# Editing a minibinder against a hemerythrin domain-containing protein

The target is a hemerythrin domain-containing protein from a Gammaproteobacteria bacterium.

Target sequence: MSVSEFFSAQHRACDRVFEQLEEAVSRDGWPQADALYTRLCQDTLQHFSNEEEGLFPLFEEKTGMQAGPTQVMRGEHVELRELLQRMGDAIQARDRDEVLGTAETFFLFLQQHNVKEEQVLYPMADQALQGSLQELSARVPGFPSSDQA

Starting binder sequence: MSLREALEEIVEFFPEEFRKEARKILEENKTDEELEEGFKKILDKMDEVQGEFFIEVVAEMLQ

Predicted starting complex, target first:
């Protein structure tokens, strides 16, 4: 399993949870929205941690690009975390209009963020980390330590 | 880091179909202005988000 395949799959999993959350909020389904928001946070924050603690440091080490694409992505993670927090605050308040507005902003930014990773950063990492996937596996929960063809 | 140095590093990560043209621009041009014009033409051929992100990356590398 490549870097692109593993990390893009995490993007798709987060997208599915988000879509369910948005639908639940649009119906005033607040118990479901609470559960789905908790799931979205768990998945999104674990995905960011996998990148920030595993993928990005290893990429920077192998390429020497300390102030390149990974730094741009870390900056976007800060903004996405802030939007995720605002969404949670609005859910806590049962403020449907604020949740849907914040969710729209979050998802649009997240999609642009994910496209940059999937189209540029992850292919760069696939190229740069070909001989280092076991090292990545040691840092990223669930990344395969020996990949099956 | 100079513009030339940043571009030399990033070109090896371009989609394969653009690498030969990008290396030729680096070989044939001397000034930053010439490099910017040449790379802009390559980036304009890429998918829009991809090209824009490479611009962001180069800008980050030059800081």
């Amino acid at each position: 399993m490549s870097v692109s395949e593993f990390f893009s799959a995490q993007h798709r999993a987060c997208d599915r949870v988000f879509e369910q959350l948005e639908e639940a909020v649009s119906r005033d389904g607040w118990p479901q929205a609470d559960a789905l928001y908790t799931r979205l946070c768990q998945d999104t924050l674990q995905h960011f941690s996998n990148e920030e603690e595993g993928l990005f440091p290893l990429f920077e080490e192998k390429t020497g690009m300390q102030a390149g694409p990974t730094q741009v992505m870390r900056g976007e993670h800060v903004e996405l975390r802030e939007l995720l927090q605002r969404m949670g605050d609005a859910i806590q308040a049962r403020d449907r209009d604020e949740v849907l507005g914040t969710a729209e902003t979050f998802f649009l930014f997240l999609q642009q963020h994910n496209v940059k990773e999937e189209q540029v950063l992850y292919p760069m990492a696939d190229q740069a980390l070909q001989g280092s996937l076991q090292e990545l596996s040691a840092r990223v929960p669930g990344f395969p330590s020996s990949d099956q063809a | 880091m100079s513009l030339r140095e940043a571009l030399e590093e990033i070109v090896e990560f371009f989609p394969e179909e653009f690498r030969k043209e990008a290396r030729k621009i680096l070989e044939e041009n001397k000034t930053d202005e010439e490099l910017e014009e040449g790379f802009k033409k390559i980036l304009d051929k890429m998918d829009e988000v991809q090209g824009e992100f490479f611009i962001e990356v180069v800008a980050e590398m030059l800081q």

All structures here are computed, so every effect on binding is a prediction rather than a measurement.

## Helix 1 and the surface around target Met65 and Met124

Candidate 1 applies Glu9Lys + Phe13Asn to the starting binder, which is the first template. In helix 1, Glu9 grazes target Met65, while Phe13 rests against target Met65, Met124, Gln127 and Ala128. The candidate ranks lower. Asn13 keeps only Met124, and binder Glu12 and Arg19 lose their hydrogen bonds to target Gln127. A small amide probably cannot cover this largely nonpolar patch as a phenyl ring does.

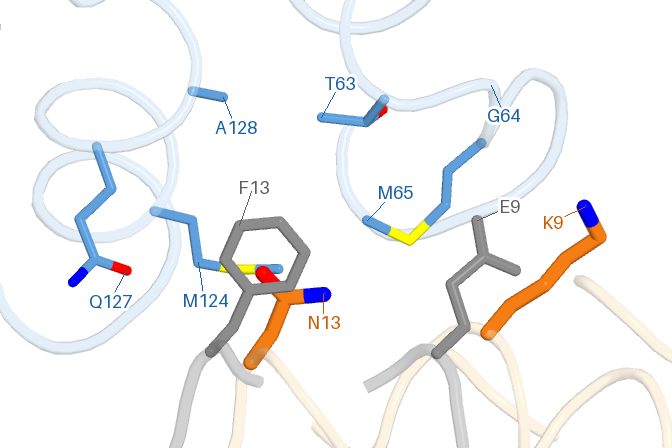
Glu9Lys + Phe13Asn near target Met65, Met124 and Gln127, with old side chains in gray, new ones in orange and target residues in blue. Dashes in these pictures mark polar contacts in a single prediction; a bond that most other predictions lack is treated as absent in the text.

Candidate 2, Glu9Lys + Phe13Glu, replaces the same two residues beside target Met65. It too ranks below the template. Glu13 reaches target Met65 and Met124 but not Gln127 or Ala128, and the backbone hydrogen bond from binder Glu12 disappears. A carboxylate between methionines is the likely cost, though the shared Lys9 edit is not separated from it.

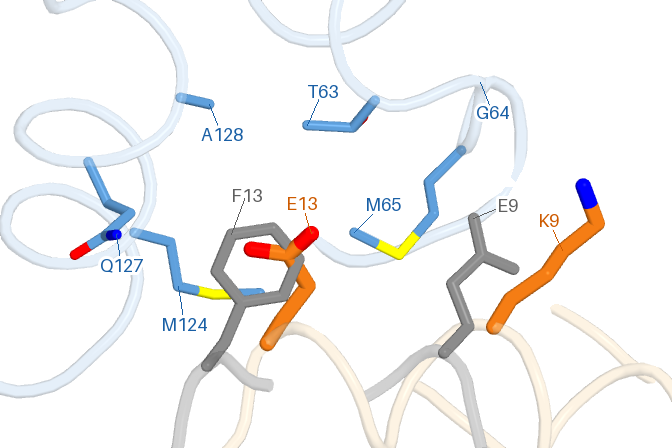
Glu9Lys + Phe13Glu beside target Gly64, Met65, Met124 and Gln127.

## Helix 4 and its helix 1 neighbors

Candidate 3 is Phe54Ile + Glu56Lys, both in helix 4. Phe54 leans on target Val120, and Glu56 forms a salt bridge with target Lys116 while lying near target Glu76. The pair is predicted to be very damaging. Ile54 hardly reaches Val120, and Lys56 puts a positive charge beside Lys116. Lost packing and charge repulsion may both contribute.

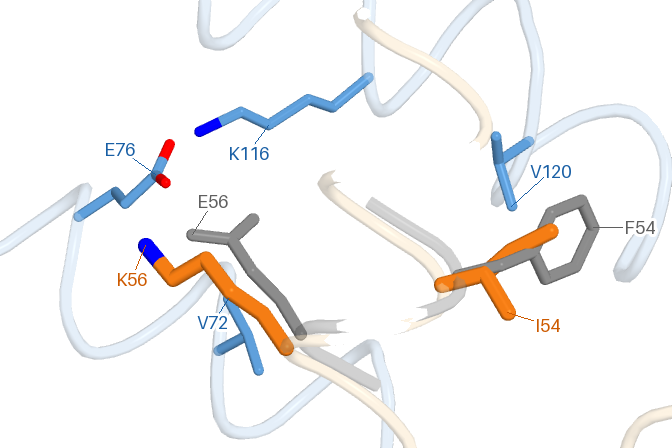
Phe54Ile + Glu56Lys with target Val72, Glu76, Lys116 and Val120.

Candidate 4 carries Ile10Leu + Glu60Asp. Ile10 in helix 1 only brushes target Met65 and Met124, and Glu60 in helix 4 lies across target Ala67, Gly68, Gln71 and Val72. This candidate ranks higher and becomes the template. Leu10 settles against Met65, and Asp60 hydrogen-bonds to Gln71 and the Gly68 backbone. Binder Met61 trades its backbone hydrogen bond with target Ala67 for contact with Gly68. Either edit could improve the fit around this target loop, since each changes shape while keeping its chemistry.

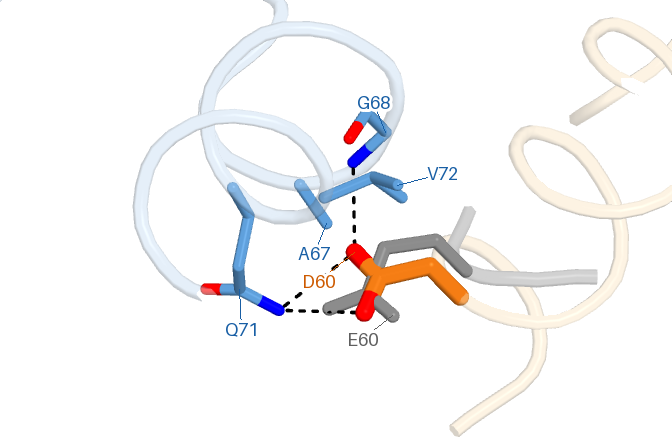
Glu60Asp against target Ala67, Gly68, Gln71 and Val72.

In candidate 5, the edits are Glu12Lys + Val58Ile. Glu12 hydrogen-bonds to target Gln127 through its backbone, and Val58 in helix 4 has no lasting target contact. The pair is predicted to be tolerated, with no clear gain, so the template stays. Lys12 keeps the bond, as expected for a main-chain interaction, and Ile58 remains off the interface.

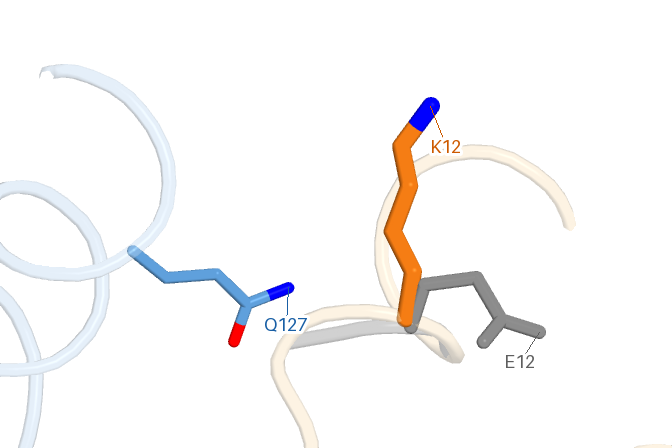
Glu12Lys next to target Gln127.

Candidate 6, Leu10Tyr + Met61Thr, alters residues that touch target Met65 and Gly68, respectively. It ranks far lower. Tyr10 spreads over target Met65, Pro69 and Met124, but Thr61 only skims Ala67 and Gly68, and binder Phe13 loses target Ala128. The tyrosine may crowd its neighbor, or the short, branched threonine may serve the helix and the target loop poorly.

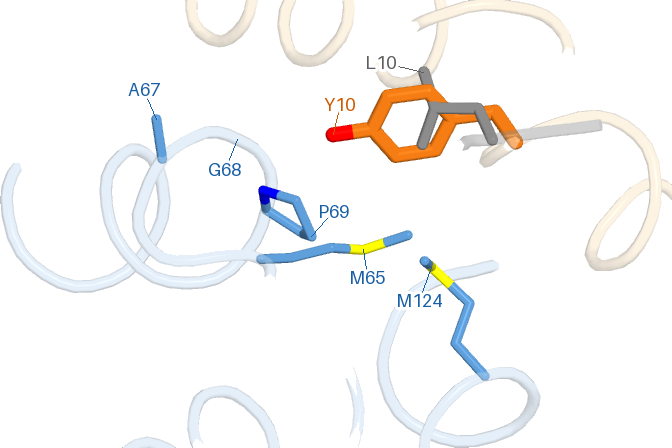
Leu10Tyr among target Met65, Pro69 and Met124.

## The target helix from Val115 to Ala128

Candidate 7 brings Gln50Ser + Phe54Ala to helix 4. Both original residues touch target Val120, and Gln50 also contacts target Gln119 and hydrogen-bonds to its backbone. The predicted damage is large. Ser50 scarcely meets Val120, Ala54 has no stable partner, and helix 1 gives up contacts with target Met65 and Gln127. Shortening both side chains probably removes support that helps seat the whole binder.

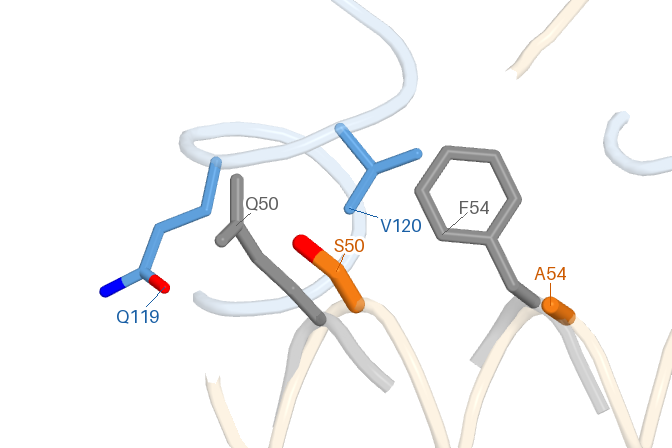
Gln50Ser + Phe54Ala opposite target Gln119 and Val120.

Candidate 8 is Arg19Ile + Phe53Arg. Arg19 in helix 2 hydrogen-bonds to target Gln127, while Phe53 in helix 4 sits among target Pro69, Val72, Met73, Lys116 and Val120. The candidate ranks far below the template. It has no reliable modeled placement, so new contacts cannot be read. A positive charge in a mostly hydrophobic pocket beside Lys116 is a plausible cause, although losing Arg19 may also matter.

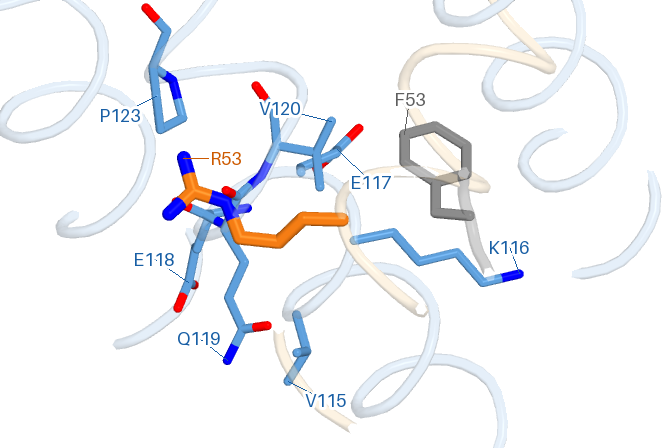
Phe53Arg, overlaid on the template's pose, with target Lys116, Gln119 and Val120.

## Around the target loop from Gly64 to Gly68

Candidate 9 combines Glu9Lys + Val57Ser. Glu9 lies at the fringe of target Met65, and Val57 in helix 4 covers target Gly68 and Pro69. The combination is predicted to be advantageous and is carried forward. Lys9 now rests on Met65, Ser57 keeps the valine's partners, and binder Phe53 gains target Leu121, although binder Arg19, Gln50 and Asp60 lose hydrogen bonds to target Gln127, Gln119 and Gln71, respectively. The smaller serine may let helix 4 settle closer. Since Lys9 is acceptable here, the Phe13 replacements look like the problem in candidates 1 and 2.

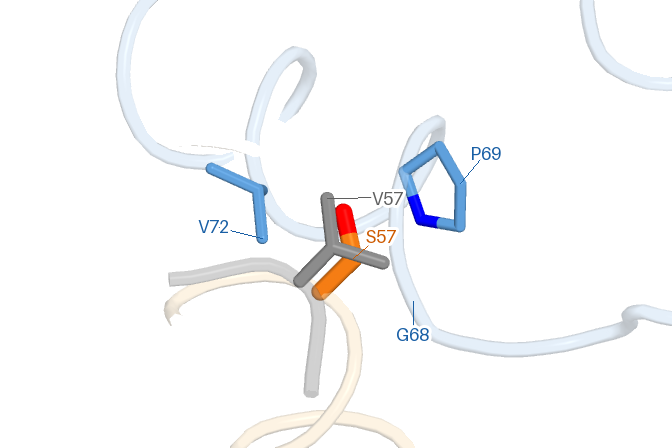
Val57Ser facing target Gly68, Pro69 and Val72.

Candidate 10 introduces Asp47Leu + Asp60Ala. Asp47, in a binder loop, makes glancing contact with target Gln119. Asp60 touches target Gly68 and Val72 and hydrogen-bonds to the Gly68 backbone. The result ranks much lower, and its binding position is uncertain. Alanine cannot make that side-chain bond, and leucine may disturb the loop leading into helix 4, but this pair alone cannot assign the blame.

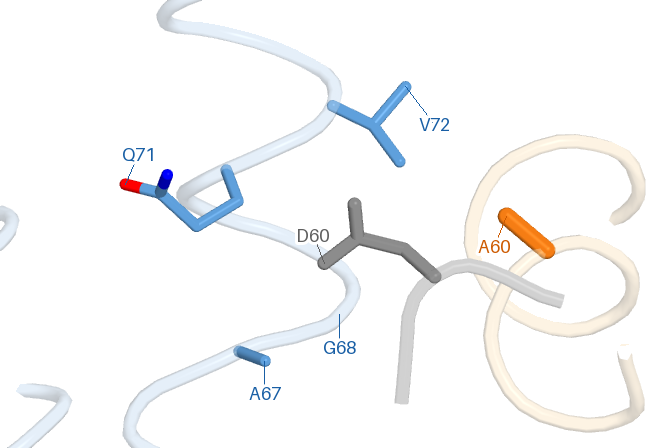
Asp60Ala, superimposed on the template's pose, near target Gly68, Gln71 and Val72.

Candidate 11, Ala6Asp + Leu62Ala, changes positions in helices 1 and 4 that have no persistent contact with the target. It ranks higher and takes over as the template. Asp6 just reaches target Ala67, and Ala62 stays clear of the interface. Binder Val49 gains target Gln119, while binder Glu12 loses its bond to target Gln127. These small shifts do not explain the improvement.

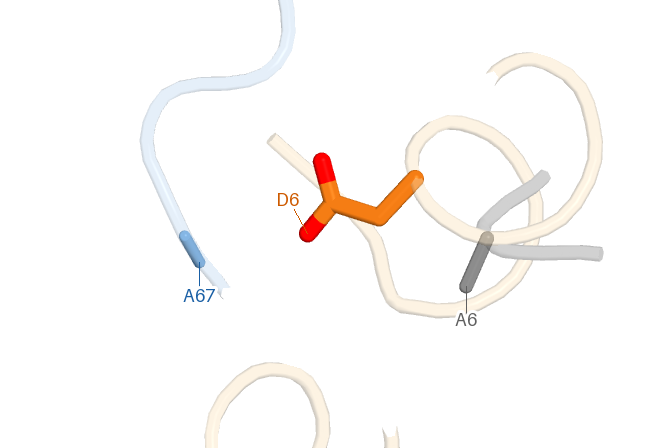
Ala6Asp beside target Ala67.

Candidate 12 tests Asp6Trp + Glu56Asp. Asp6 grazes target Ala67, and Glu56 touches target Val72 and pairs with Lys116, close to Glu76. The ranking is essentially unchanged, and the template is kept. Trp6 lies against target Met65 and Ala67 and hydrogen-bonds to the Ala67 backbone, but binder Phe13 and Met61 lose Met65. Asp56 keeps Val72 while shedding both the salt bridge and the nearby like charge. Gains and losses appear to cancel.

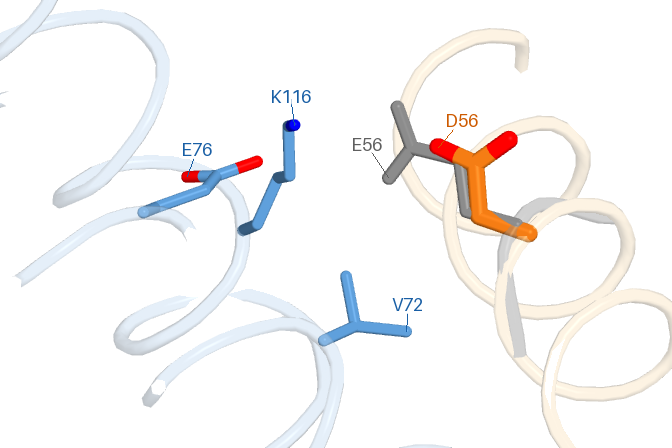
Glu56Asp with target Val72, Glu76 and Lys116.

## The phenylalanine sites and the end of helix 4

Candidate 13 is Phe13Leu + Phe53Tyr. In this template Phe13 touches target Phe59, Thr63, Met65, Met124, Gln127 and Ala128, and Phe53 is surrounded by target Pro69, Val72, Met73, Lys116, Val120 and Leu121. The edits are predicted to be severely damaging, and no dependable complex emerges. Leucine may underfill the first site, or the tyrosine hydroxyl may lack room or a partner in the second.

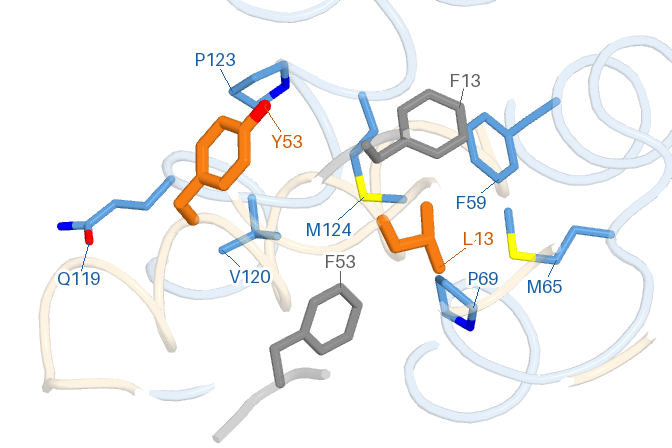
Phe13Leu + Phe53Tyr, overlaid on the template's pose, with target Phe59, Met65, Pro69, Val120 and Met124.

Candidate 14, Phe53Leu + Asp60Gly, edits the same pocket residue along with the aspartate that bonds to target Gly68. It ranks lower. Leu53 retains target Pro69, Val72, Lys116 and Val120 but misses Met73 and Leu121. Gly60 only brushes target Ala67, and binder Met61 loses Gly68. A less completely filled pocket and a more flexible helix end are both reasonable explanations.

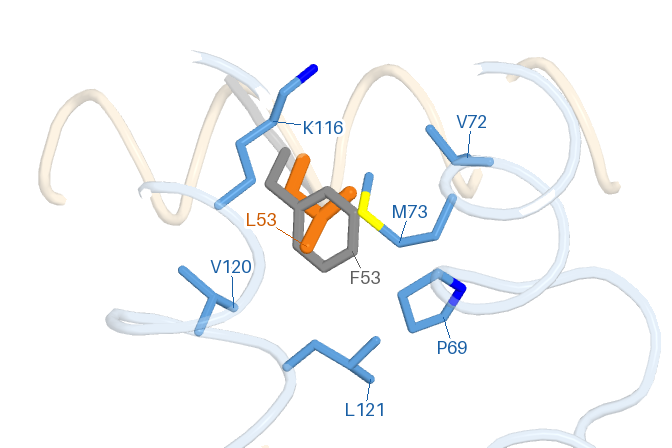
Phe53Leu among target Pro69, Val72, Met73, Lys116, Val120 and Leu121.

Candidate 15 places Ala59Glu + Asp60Pro near the end of helix 4, where binder Ala59 has no regular target partner and Asp60 engages target Gly68. It falls far below the template, and the model cannot place it with confidence. Proline lacks the backbone NH that a helix uses, so it probably distorts this turn, though an effect of Glu59 cannot be excluded.

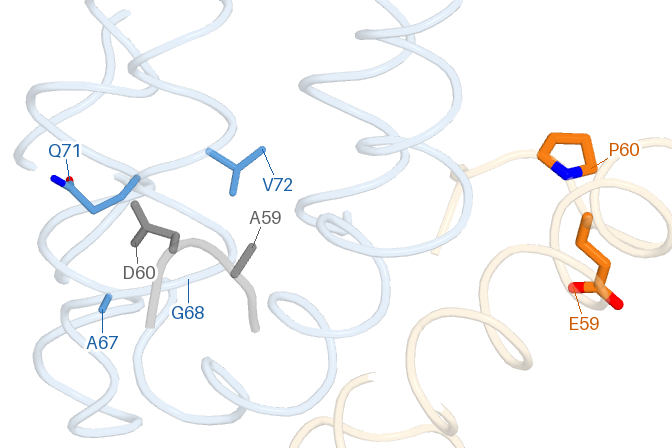
Ala59Glu + Asp60Pro, laid over the template's pose, near target Ala67, Gly68, Gln71 and Val72.

In candidate 16, Phe13Leu + Gln50His replaces the ring on the target's Met65 and Met124 patch and the glutamine against target Val120. Heavy damage is predicted, with no trustworthy bound arrangement to inspect. Both candidates containing Leu13 fare this way, which suggests that the site needs more than a generic hydrophobic side chain, although neither isolates that edit.

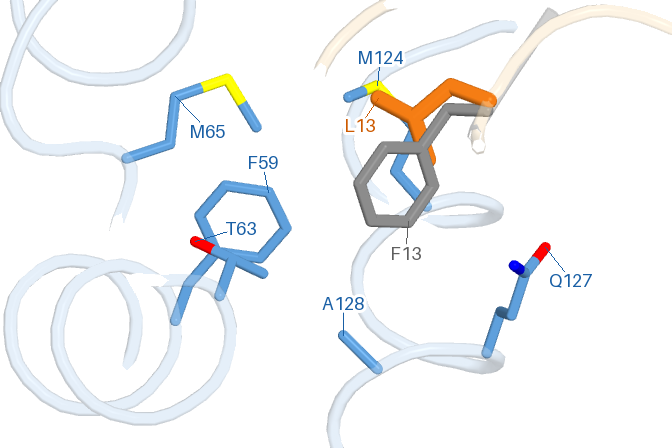
Phe13Leu, superimposed on the template's pose, with target Phe59, Met65, Met124 and Ala128.

Candidate 17 pairs Gln50Tyr + Phe53Leu, a helical turn apart, at positions that both touch target Val120. It ranks far lower. The binder adopts a different pose, in which Tyr50 meets target Val115, Lys116 and Val120 and hydrogen-bonds to Gln119, while Leu53 keeps only Val72. The tyrosine's new contacts apparently do not make up for leaving the pocket.

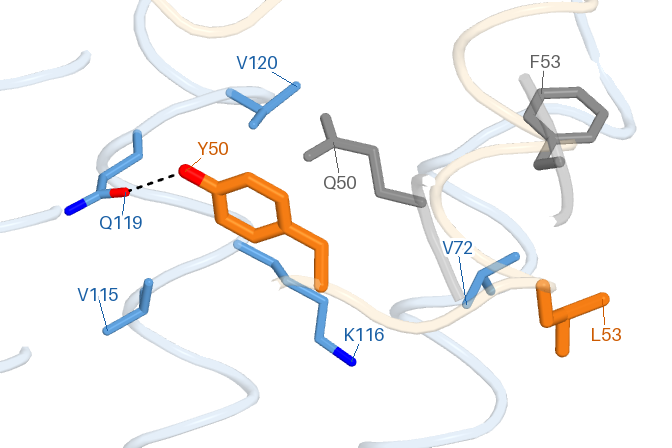
Gln50Tyr + Phe53Leu, with the template laid onto the candidate's pose, near target Val72, Lys116, Gln119 and Val120.

Candidate 18 is Lys40Tyr + Asp60Ala. Lys40 in helix 3 has no sustained target contact, and Asp60 holds its hydrogen bond to the target Gly68 backbone. The pair is predicted to be tolerated, ranking level with the template, and is not adopted. Tyr40 stays off the interface, and Ala60 touches target Gln71. The Asp60 bond therefore seems dispensable, perhaps provided the replacement suits a helix. This makes Asp47Leu the likelier culprit in candidate 10, although the templates differ.

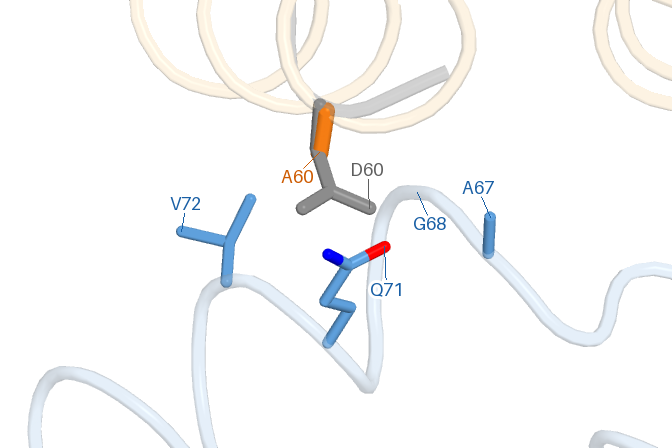
Asp60Ala beside target Ala67, Gly68, Gln71 and Val72.

## The whole interface

The best design is candidate 11, which ranks far higher than the starting binder and has a confidently predicted interface. It carries Ala6Asp + Glu9Lys + Ile10Leu + Val57Ser + Glu60Asp + Leu62Ala.

Final binder sequence: MSLREDLEKLVEFFPEEFRKEARKILEENKTDEELEEGFKKILDKMDEVQGEFFIESVADMAQ

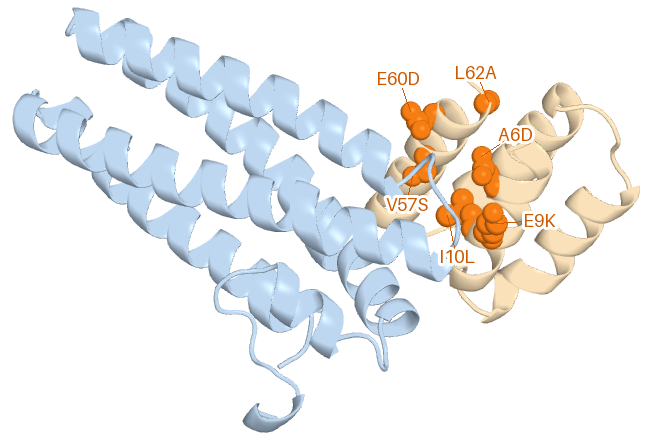
The final complex, with the target in pale blue, the binder in pale orange and side chains that differ from the start as orange spheres.

The predictions favor a binder anchored by two phenylalanines. Binder Phe13 covers the patch around target Phe59, Met65, Met124 and Ala128, and binder Phe53 fills the pocket lined by target Pro69, Val72, Met73, Val120 and Leu121. Every candidate that replaces either ranks lower, even with leucine or tyrosine, though each also carries another edit. Beside these anchors, the models favor keeping binder Gln50 and Phe54 against target Val120, and an acidic residue at binder position 56, on the side facing target Lys116.

Around the target loop, the favored combination has binder Lys9 and Leu10 on target Met65, a small Ser57 against target Gly68 and Pro69, and a flexible Met61 along the loop. Binder position 60 accepts aspartate and, in one pairing, alanine. Binder Asp6 and Ala62 are favored together, for reasons the contacts do not reveal.

The predictions argue against polar or charged replacements at the anchors, smaller side chains facing target Val120, a positive charge beside target Lys116, and glycine or proline at binder position 60. More tentatively, they disfavor leucine in place of binder Asp47. Extra contact alone is a poor guide, since large aromatic residues at binder positions 6, 10 and 50 all touch more of the target, yet none of those candidates ranks higher.